The target was L-dopachrome isomerase from Panagrolaimidae: MPFVKLVTNVPEEKIPQDFNQKFNRLLADIFPGKSYEVFAIDVISNKRYTFGGTSEPSAMLKITAFHIFSPEKNVKYSKAICEFLFSTLQIPGTRILIEFIDIATCNVGFNSSTVQALIDEGNFTTSK

The starting binder was a 125-residue nanobody (VHH): QVQLVESGGGVVQPGRSLRLSCAASGSISYIKIMGWYRQAPGKQRELVASIWISDGSTNYADSVKGRFTISRDNSKNTMYLQMNSLKPEDTAVYYCYAFKVGRRLLEENDKFSYWGQGTQVTVSS

The site was mostly helical. Target residues L26, I30, A80, F84 and F86 offered nonpolar surface, interspersed with acidic D18, D29 and E83 and basic K22, K76 and K79. Numbering runs sequentially along each chain and follows no antibody scheme. All structures and binding effects described here were computed, not measured.

## Design 1: S57K/L106I

With S57K/L106I in place, the binder was predicted to outperform the starting design. In CDR2, S57 had hydrogen-bonded to target K22, whereas the lysine formed a salt bridge with target D18. That acid lay close to binder D55, so the added positive charge may have eased their repulsion. In CDR3, I106 kept the leucine's packing against target I30, K76 and Y77 and added a backbone hydrogen bond to K76. Neither substitution was tested alone, and both entered the working design.

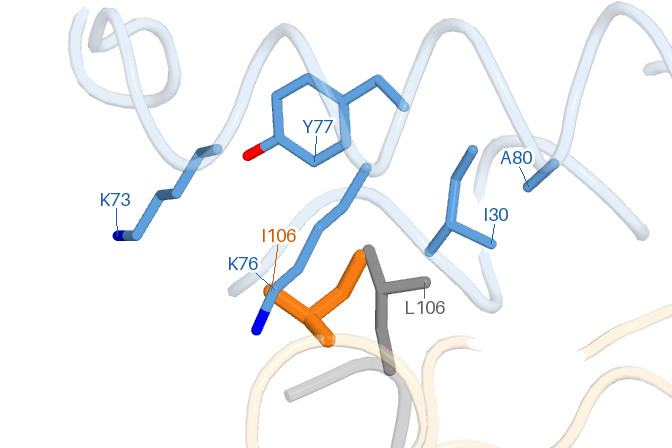
L106I beside target I30, K76 and Y77, with the old side chain gray, the new one orange and target residues blue. Dashes in these pictures mark polar contacts in a single prediction; some don't hold up in repeat predictions, and the text doesn't count them.

## Design 2: N109G/F112H

As for N109G/F112H, the modelled binder ended up binding about as well as the working design, which stayed unchanged. CDR3 position 109 had no stable target contact before or after. H112 lay against target K79, A80 and E83 as the phenylalanine had, and gained a backbone hydrogen bond to E83. A smaller, more polar ring seemed adequate for this partly charged patch.

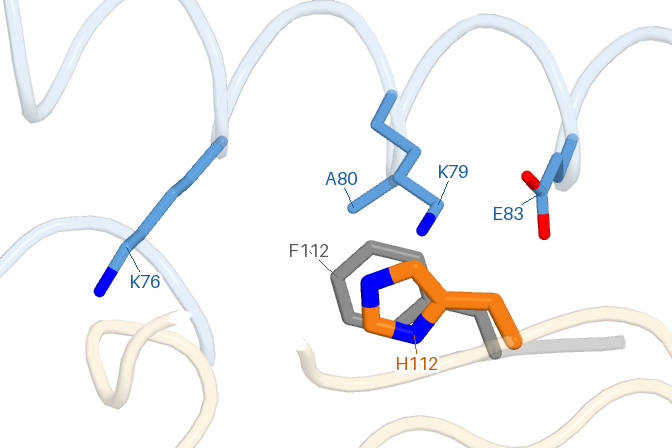
F112H beside target K76, K79, A80 and E83.

## Design 3: N59Q/R103S/E107I/F112S

In mutant N59Q/R103S/E107I/F112S, predicted target binding was greatly diminished. Binder N59 in CDR2 and R103 and E107 in CDR3 had only grazed target Q90, D29 and K76, respectively, while F112 had rested against target K79, A80 and E83. Losing that ring is a plausible cause, but the complex could not be modelled reliably enough to show new contacts.

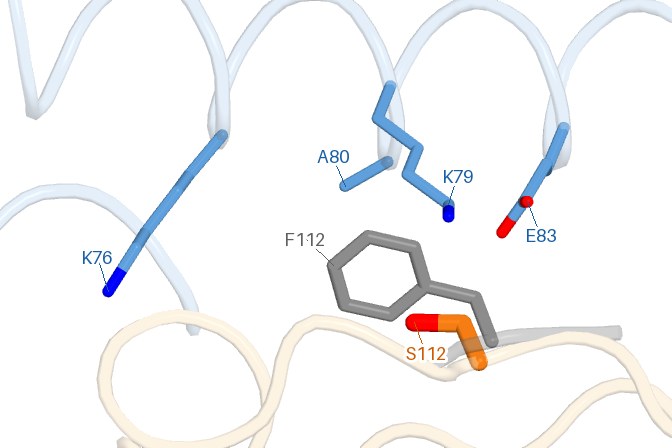
F112S with target K76, K79, A80 and E83.

## Design 4: W52Q/I106N

With the working design as the baseline, W52Q/I106N sharply lowered predicted affinity. W52 in CDR2 had covered target K22, F84 and T88, and the glutamine made only a hydrogen bond to target D18. N106 gave up the isoleucine's packing and merely brushed target K76. Both substitutions exchanged nonpolar bulk for an amide, and new contacts from binder S54 and L105 apparently could not compensate.

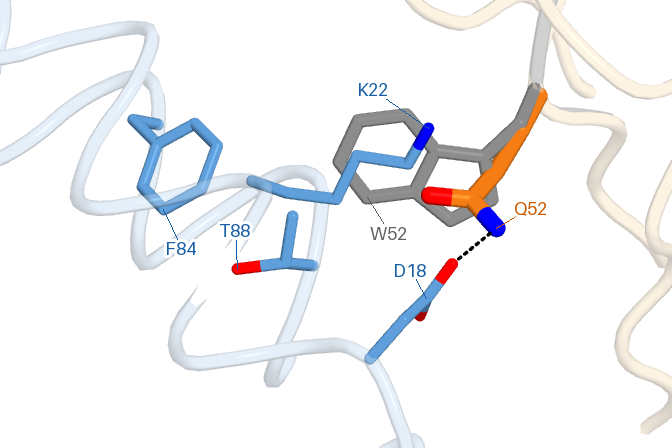
W52Q among target D18, K22, F84 and T88.

## Design 5: W52Y/F99Y

With W52Y/F99Y in place, the binder was predicted to fall far short of the working design. F99 in CDR3 had sat against target L26, E83, F84 and S87, sharing F84 with binder W52. No dependable binding geometry emerged, although both positions remained aromatic. Tyrosine may have covered too little at 52, or brought a hydroxyl that was hard to accommodate at 99.

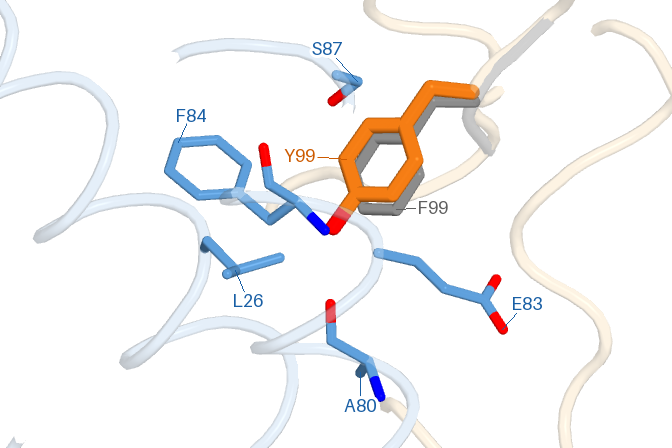
F99Y, laid onto the earlier design's pose, with target L26, E83, F84 and S87.

## Design 6: Y97E/R103V

As for Y97E/R103V, the binder ended up with far worse computed binding. Y97 in CDR3 had leaned on target F86 and S87. The variant docked differently, with E97 forming a salt bridge to target K22 but also approaching the like charge of target D18. V103 lost the arginine's faint contact with target D29. The new ion pair was probably a poor exchange for the original aromatic packing.

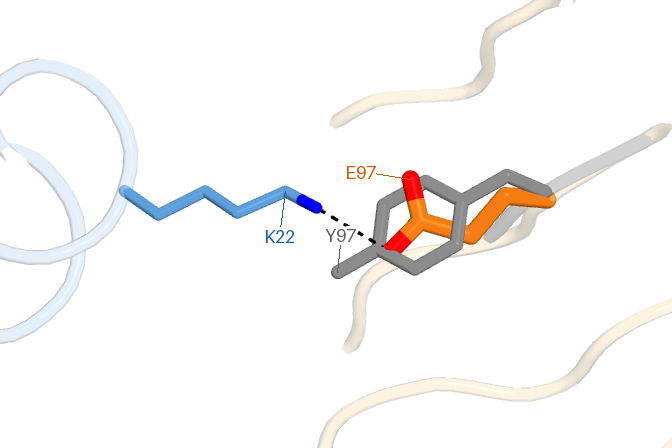
Y97E near target K22, with the old binder laid onto the new pose.

## Design 7: N109G/S113G

Mutant N109G/S113G showed enhanced predicted binding, and both substitutions joined the working design. Position 109 still made no lasting contact. S113 in CDR3 had hydrogen-bonded to target E83, which the glycine scarcely reached, and binder Y97 now bonded to that acid instead. Binder L105 also picked up packing against target K76 and Y77, while I106 withdrew from target I30 and Y77.

The glycines may have let the loop settle differently. N109G had brought no evident gain in design 2, which points tentatively to S113G or to the pair.

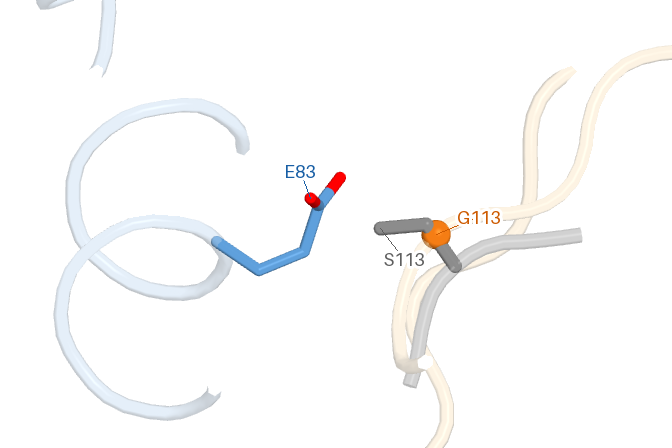
S113G next to target E83.

## Design 8: N59F/Y97W/F99M/R104H

Relative to the updated working design, N59F/Y97W/F99M/R104H greatly lowered expected affinity, and the binder could not be placed with confidence. N59 had been marginal, but Y97 and F99 had both packed around target E83 and S87, and R104 in CDR3 had shared a backbone-to-backbone hydrogen bond with target D29. Tryptophan lacks tyrosine's hydroxyl and methionine lacks a flat ring, so either could have disturbed the central packing.

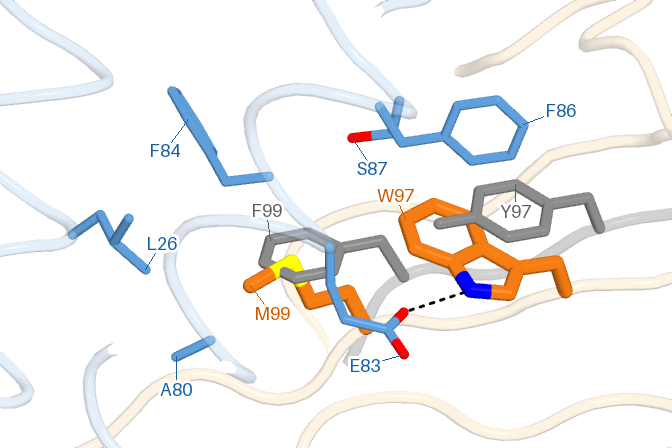
F99M and Y97W with target L26, E83, F84, F86 and S87.

## Design 9: D110Y/G113D

Carrying D110Y/G113D, the binder was predicted to underperform the working design by a wide margin. D110 in CDR3 had formed a salt bridge with target K79, which tyrosine cannot make, and G113D put an acid at a position near target E83. Both charge changes looked unfavorable, though no reliable model of the complex was available to confirm this.

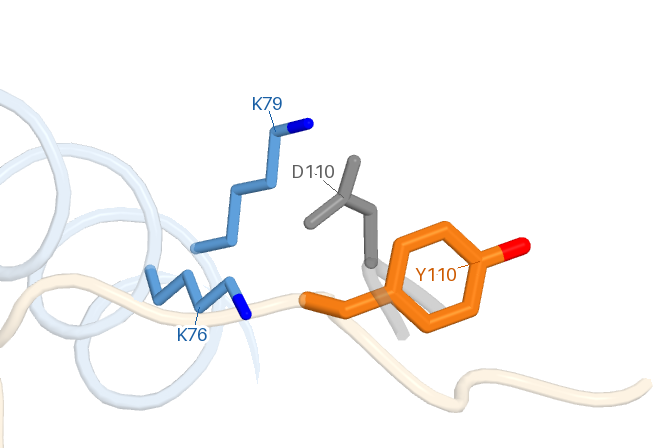
D110Y, laid onto the earlier design's pose, with target K76 and K79.

## Design 10: Y97S/L105F

For Y97S/L105F, modelled binding ended up far worse. S97 retained neither the tyrosine's hydrogen bond to target E83 nor its packing against target E83, F86 and S87. In CDR3, F105 kept the leucine's contacts with target I30, K76 and Y77, adding A80 and a backbone hydrogen bond to K76. Binder R104 lost its bond to target D29. The losses, probably chiefly at 97, appeared to outweigh the extra contacts.

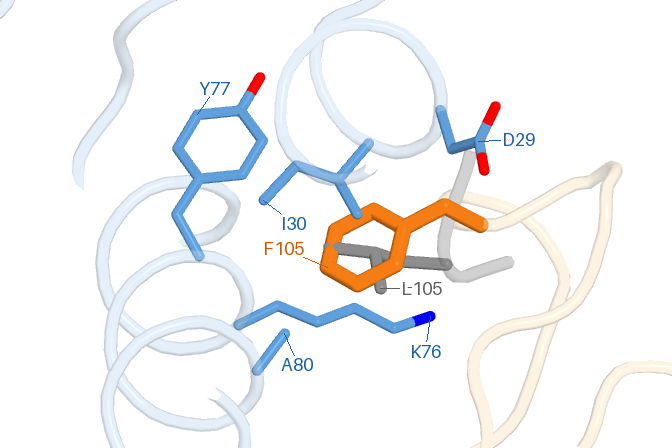
L105F among target I30, K76, Y77 and A80.

## Design 11: S54T/F99Y/L105P/F112M

In mutant S54T/F99Y/L105P/F112M, computed binding was severely diminished, with no trustworthy docking arrangement. S54 in CDR2 had only skimmed target K22, but the other three residues had all supplied CDR3 packing. A hydroxyl at 99, a proline constraining the backbone at 105 or the missing ring at 112 could each have contributed.

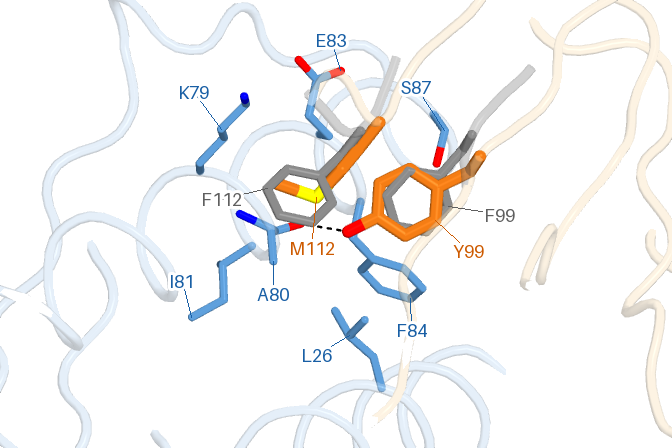
F99Y and F112M with target L26, K79, A80, E83 and F84.

## Design 12: Y97V/F112Y

Against the working design, Y97V/F112Y steeply lowered predicted affinity and left the binder's placement uncertain. Valine has neither the reach nor the hydroxyl with which Y97 had engaged target E83. Tyrosine also lengthened the side chain at 112, which had lain against target K79, A80 and E83, so crowding was another possibility.

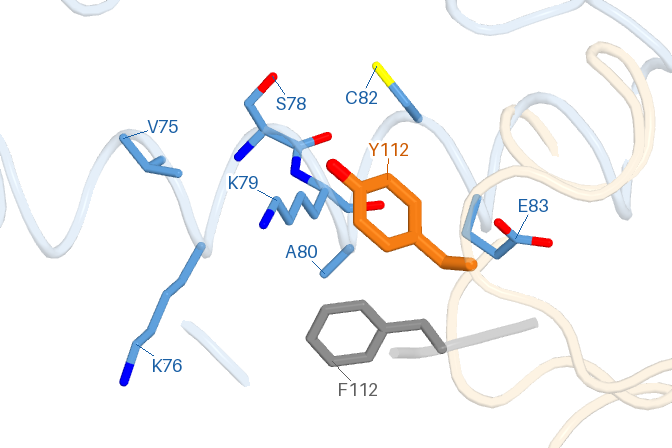
F112Y, laid onto the earlier design's pose, with target K76, K79, A80 and E83.

## Design 13: F99T/F112W

With F99T/F112W in place, the binder was expected to perform far below the working design, and no convincing complex was found. Threonine was probably too short to span target L26 and F84 as F99 had, while tryptophan may have been too bulky for the space beside target K79 and A80.

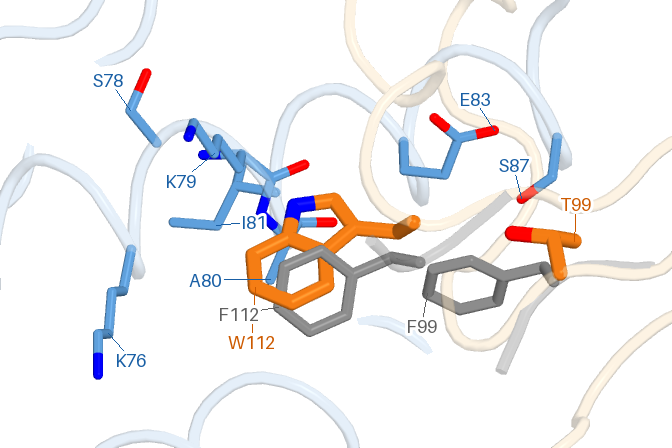
F112W and F99T, laid onto the earlier design's pose, with target K79, A80, E83 and S87.

## Design 14: I33F/L105H

As for I33F/L105H, the binder ended up binding far worse in the prediction. Position 33 in CDR1 touched target S87 with either side chain. H105 left the leucine's patch of target I30, K76 and Y77 for target P32, and binder I106 took its place. Binder W52, Y97 and R104 lost contacts with target T88, F86 and D29, respectively, suggesting a disturbance that spread across the interface.

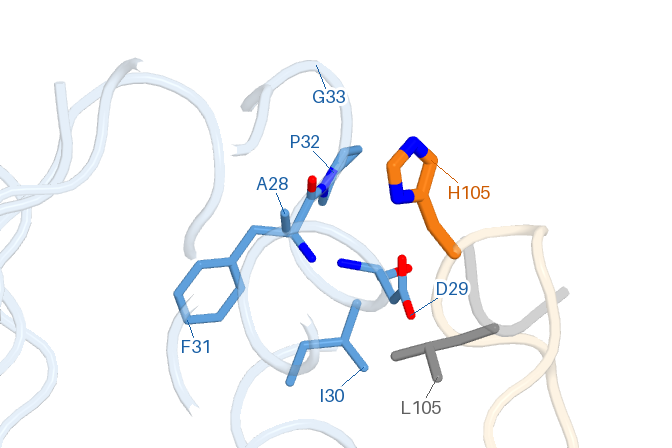
L105H near target I30, F31 and P32, with the old binder laid onto the new pose.

## Design 15: I53T/K100A/G102S/F112H

Mutant I53T/K100A/G102S/F112H showed enhanced computed binding and became the working design. Positions 53 in CDR2 and 100 in CDR3 had no persistent target contact in either form, and S102 lost the glycine's slight contact with target D29 and I30. H112 preserved the packing against target K79, A80 and E83.

Nearby contacts shifted. Binder R103 hydrogen-bonded to the backbone of target I30, binder I106 returned to that residue, and E107 gained a backbone hydrogen bond to target K76, while binder R104 and L105 lost contacts. The substituted residues' own contacts did not explain the gain, which may have come from loop shape.

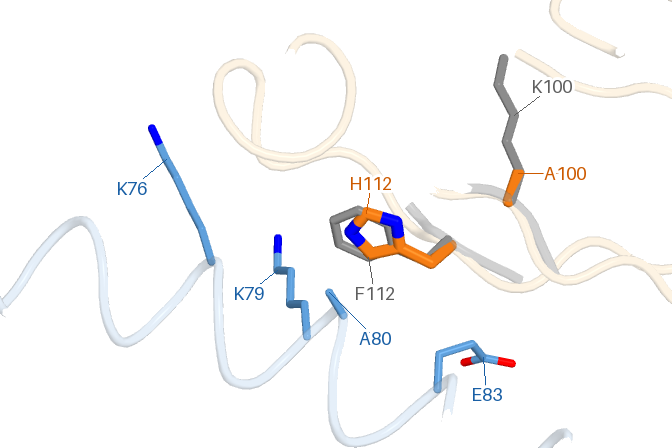
F112H and K100A with target K76, K79, A80 and E83.

## Design 16: V101I/G109L/D110R/G113A

With the new working design as the baseline, V101I/G109L/D110R/G113A greatly lowered modelled affinity. In CDR3, I101 reached target I30 as well as L26, L109 exchanged a backbone hydrogen bond to target K79 for packing against target K76, and A113 engaged target E83. Binder Y97 switched its hydrogen bond from target E83 to S87, and R103 lost its bond to target I30. R110, like the aspartate, hardly touched target K79. Charge repulsion or reduced loop freedom may have outweighed the added packing.

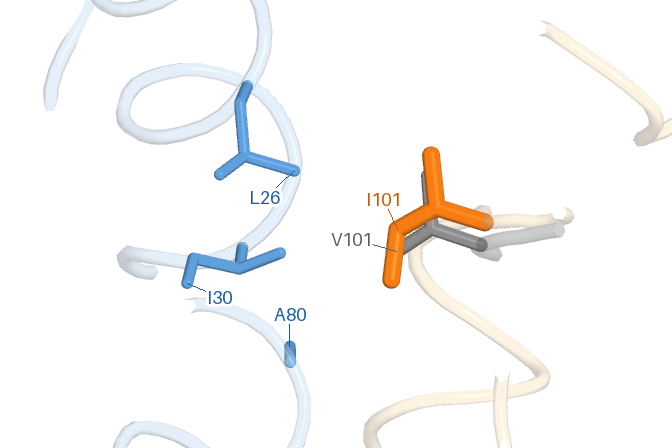
V101I beside target L26, I30 and A80.

## Final design and target preferences

Design 15 was the best overall, with a confidently modelled interface and far better predicted binding than the start. It carried I53T/S57K/K100A/G102S/L106I/N109G/F112H/S113G.

Final sequence: QVQLVESGGGVVQPGRSLRLSCAASGSISYIKIMGWYRQAPGKQRELVASIWTSDGKTNYADSVKGRFTISRDNSKNTMYLQMNSLKPEDTAVYYCYAFAVSRRLIEEGDKHGYWGQGTQVTVSS

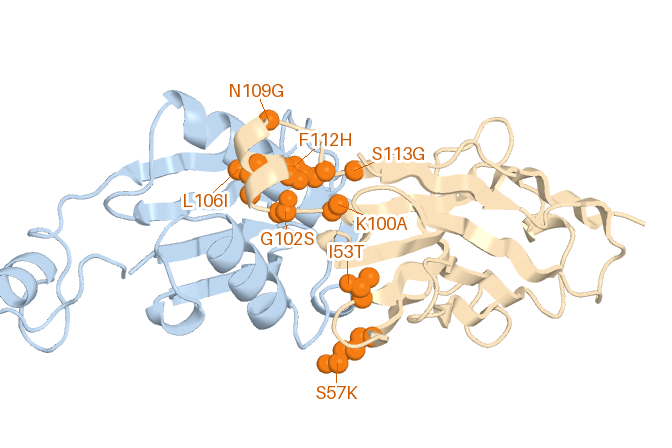
The final complex, with the target pale blue, the binder pale orange and side chains that differ from the start as orange spheres.

The predictions favored an aromatic core on the binder: W52 against target K22, F84 and T88, F99 against target L26 and F84, and Y97 against target F86 and S87 with a hydrogen bond to E83. Framework Y37 and W115 also covered target F86 but were never varied. Around this core, the favored designs had lysine at 57 opposite target D18, phenylalanine or histidine at 112, aliphatic side chains at 105 and 106, and glycines at 109 and 113.

Substitutions always came in groups, so individual preferences remain inferences. The predictions argued against replacing binder W52, Y97, F99 or L105, even with an aromatic residue, and against changing D110 while enlarging G113. They favored keeping the core intact and adjusting its surroundings, since extra contacts elsewhere never made up for a lost core ring.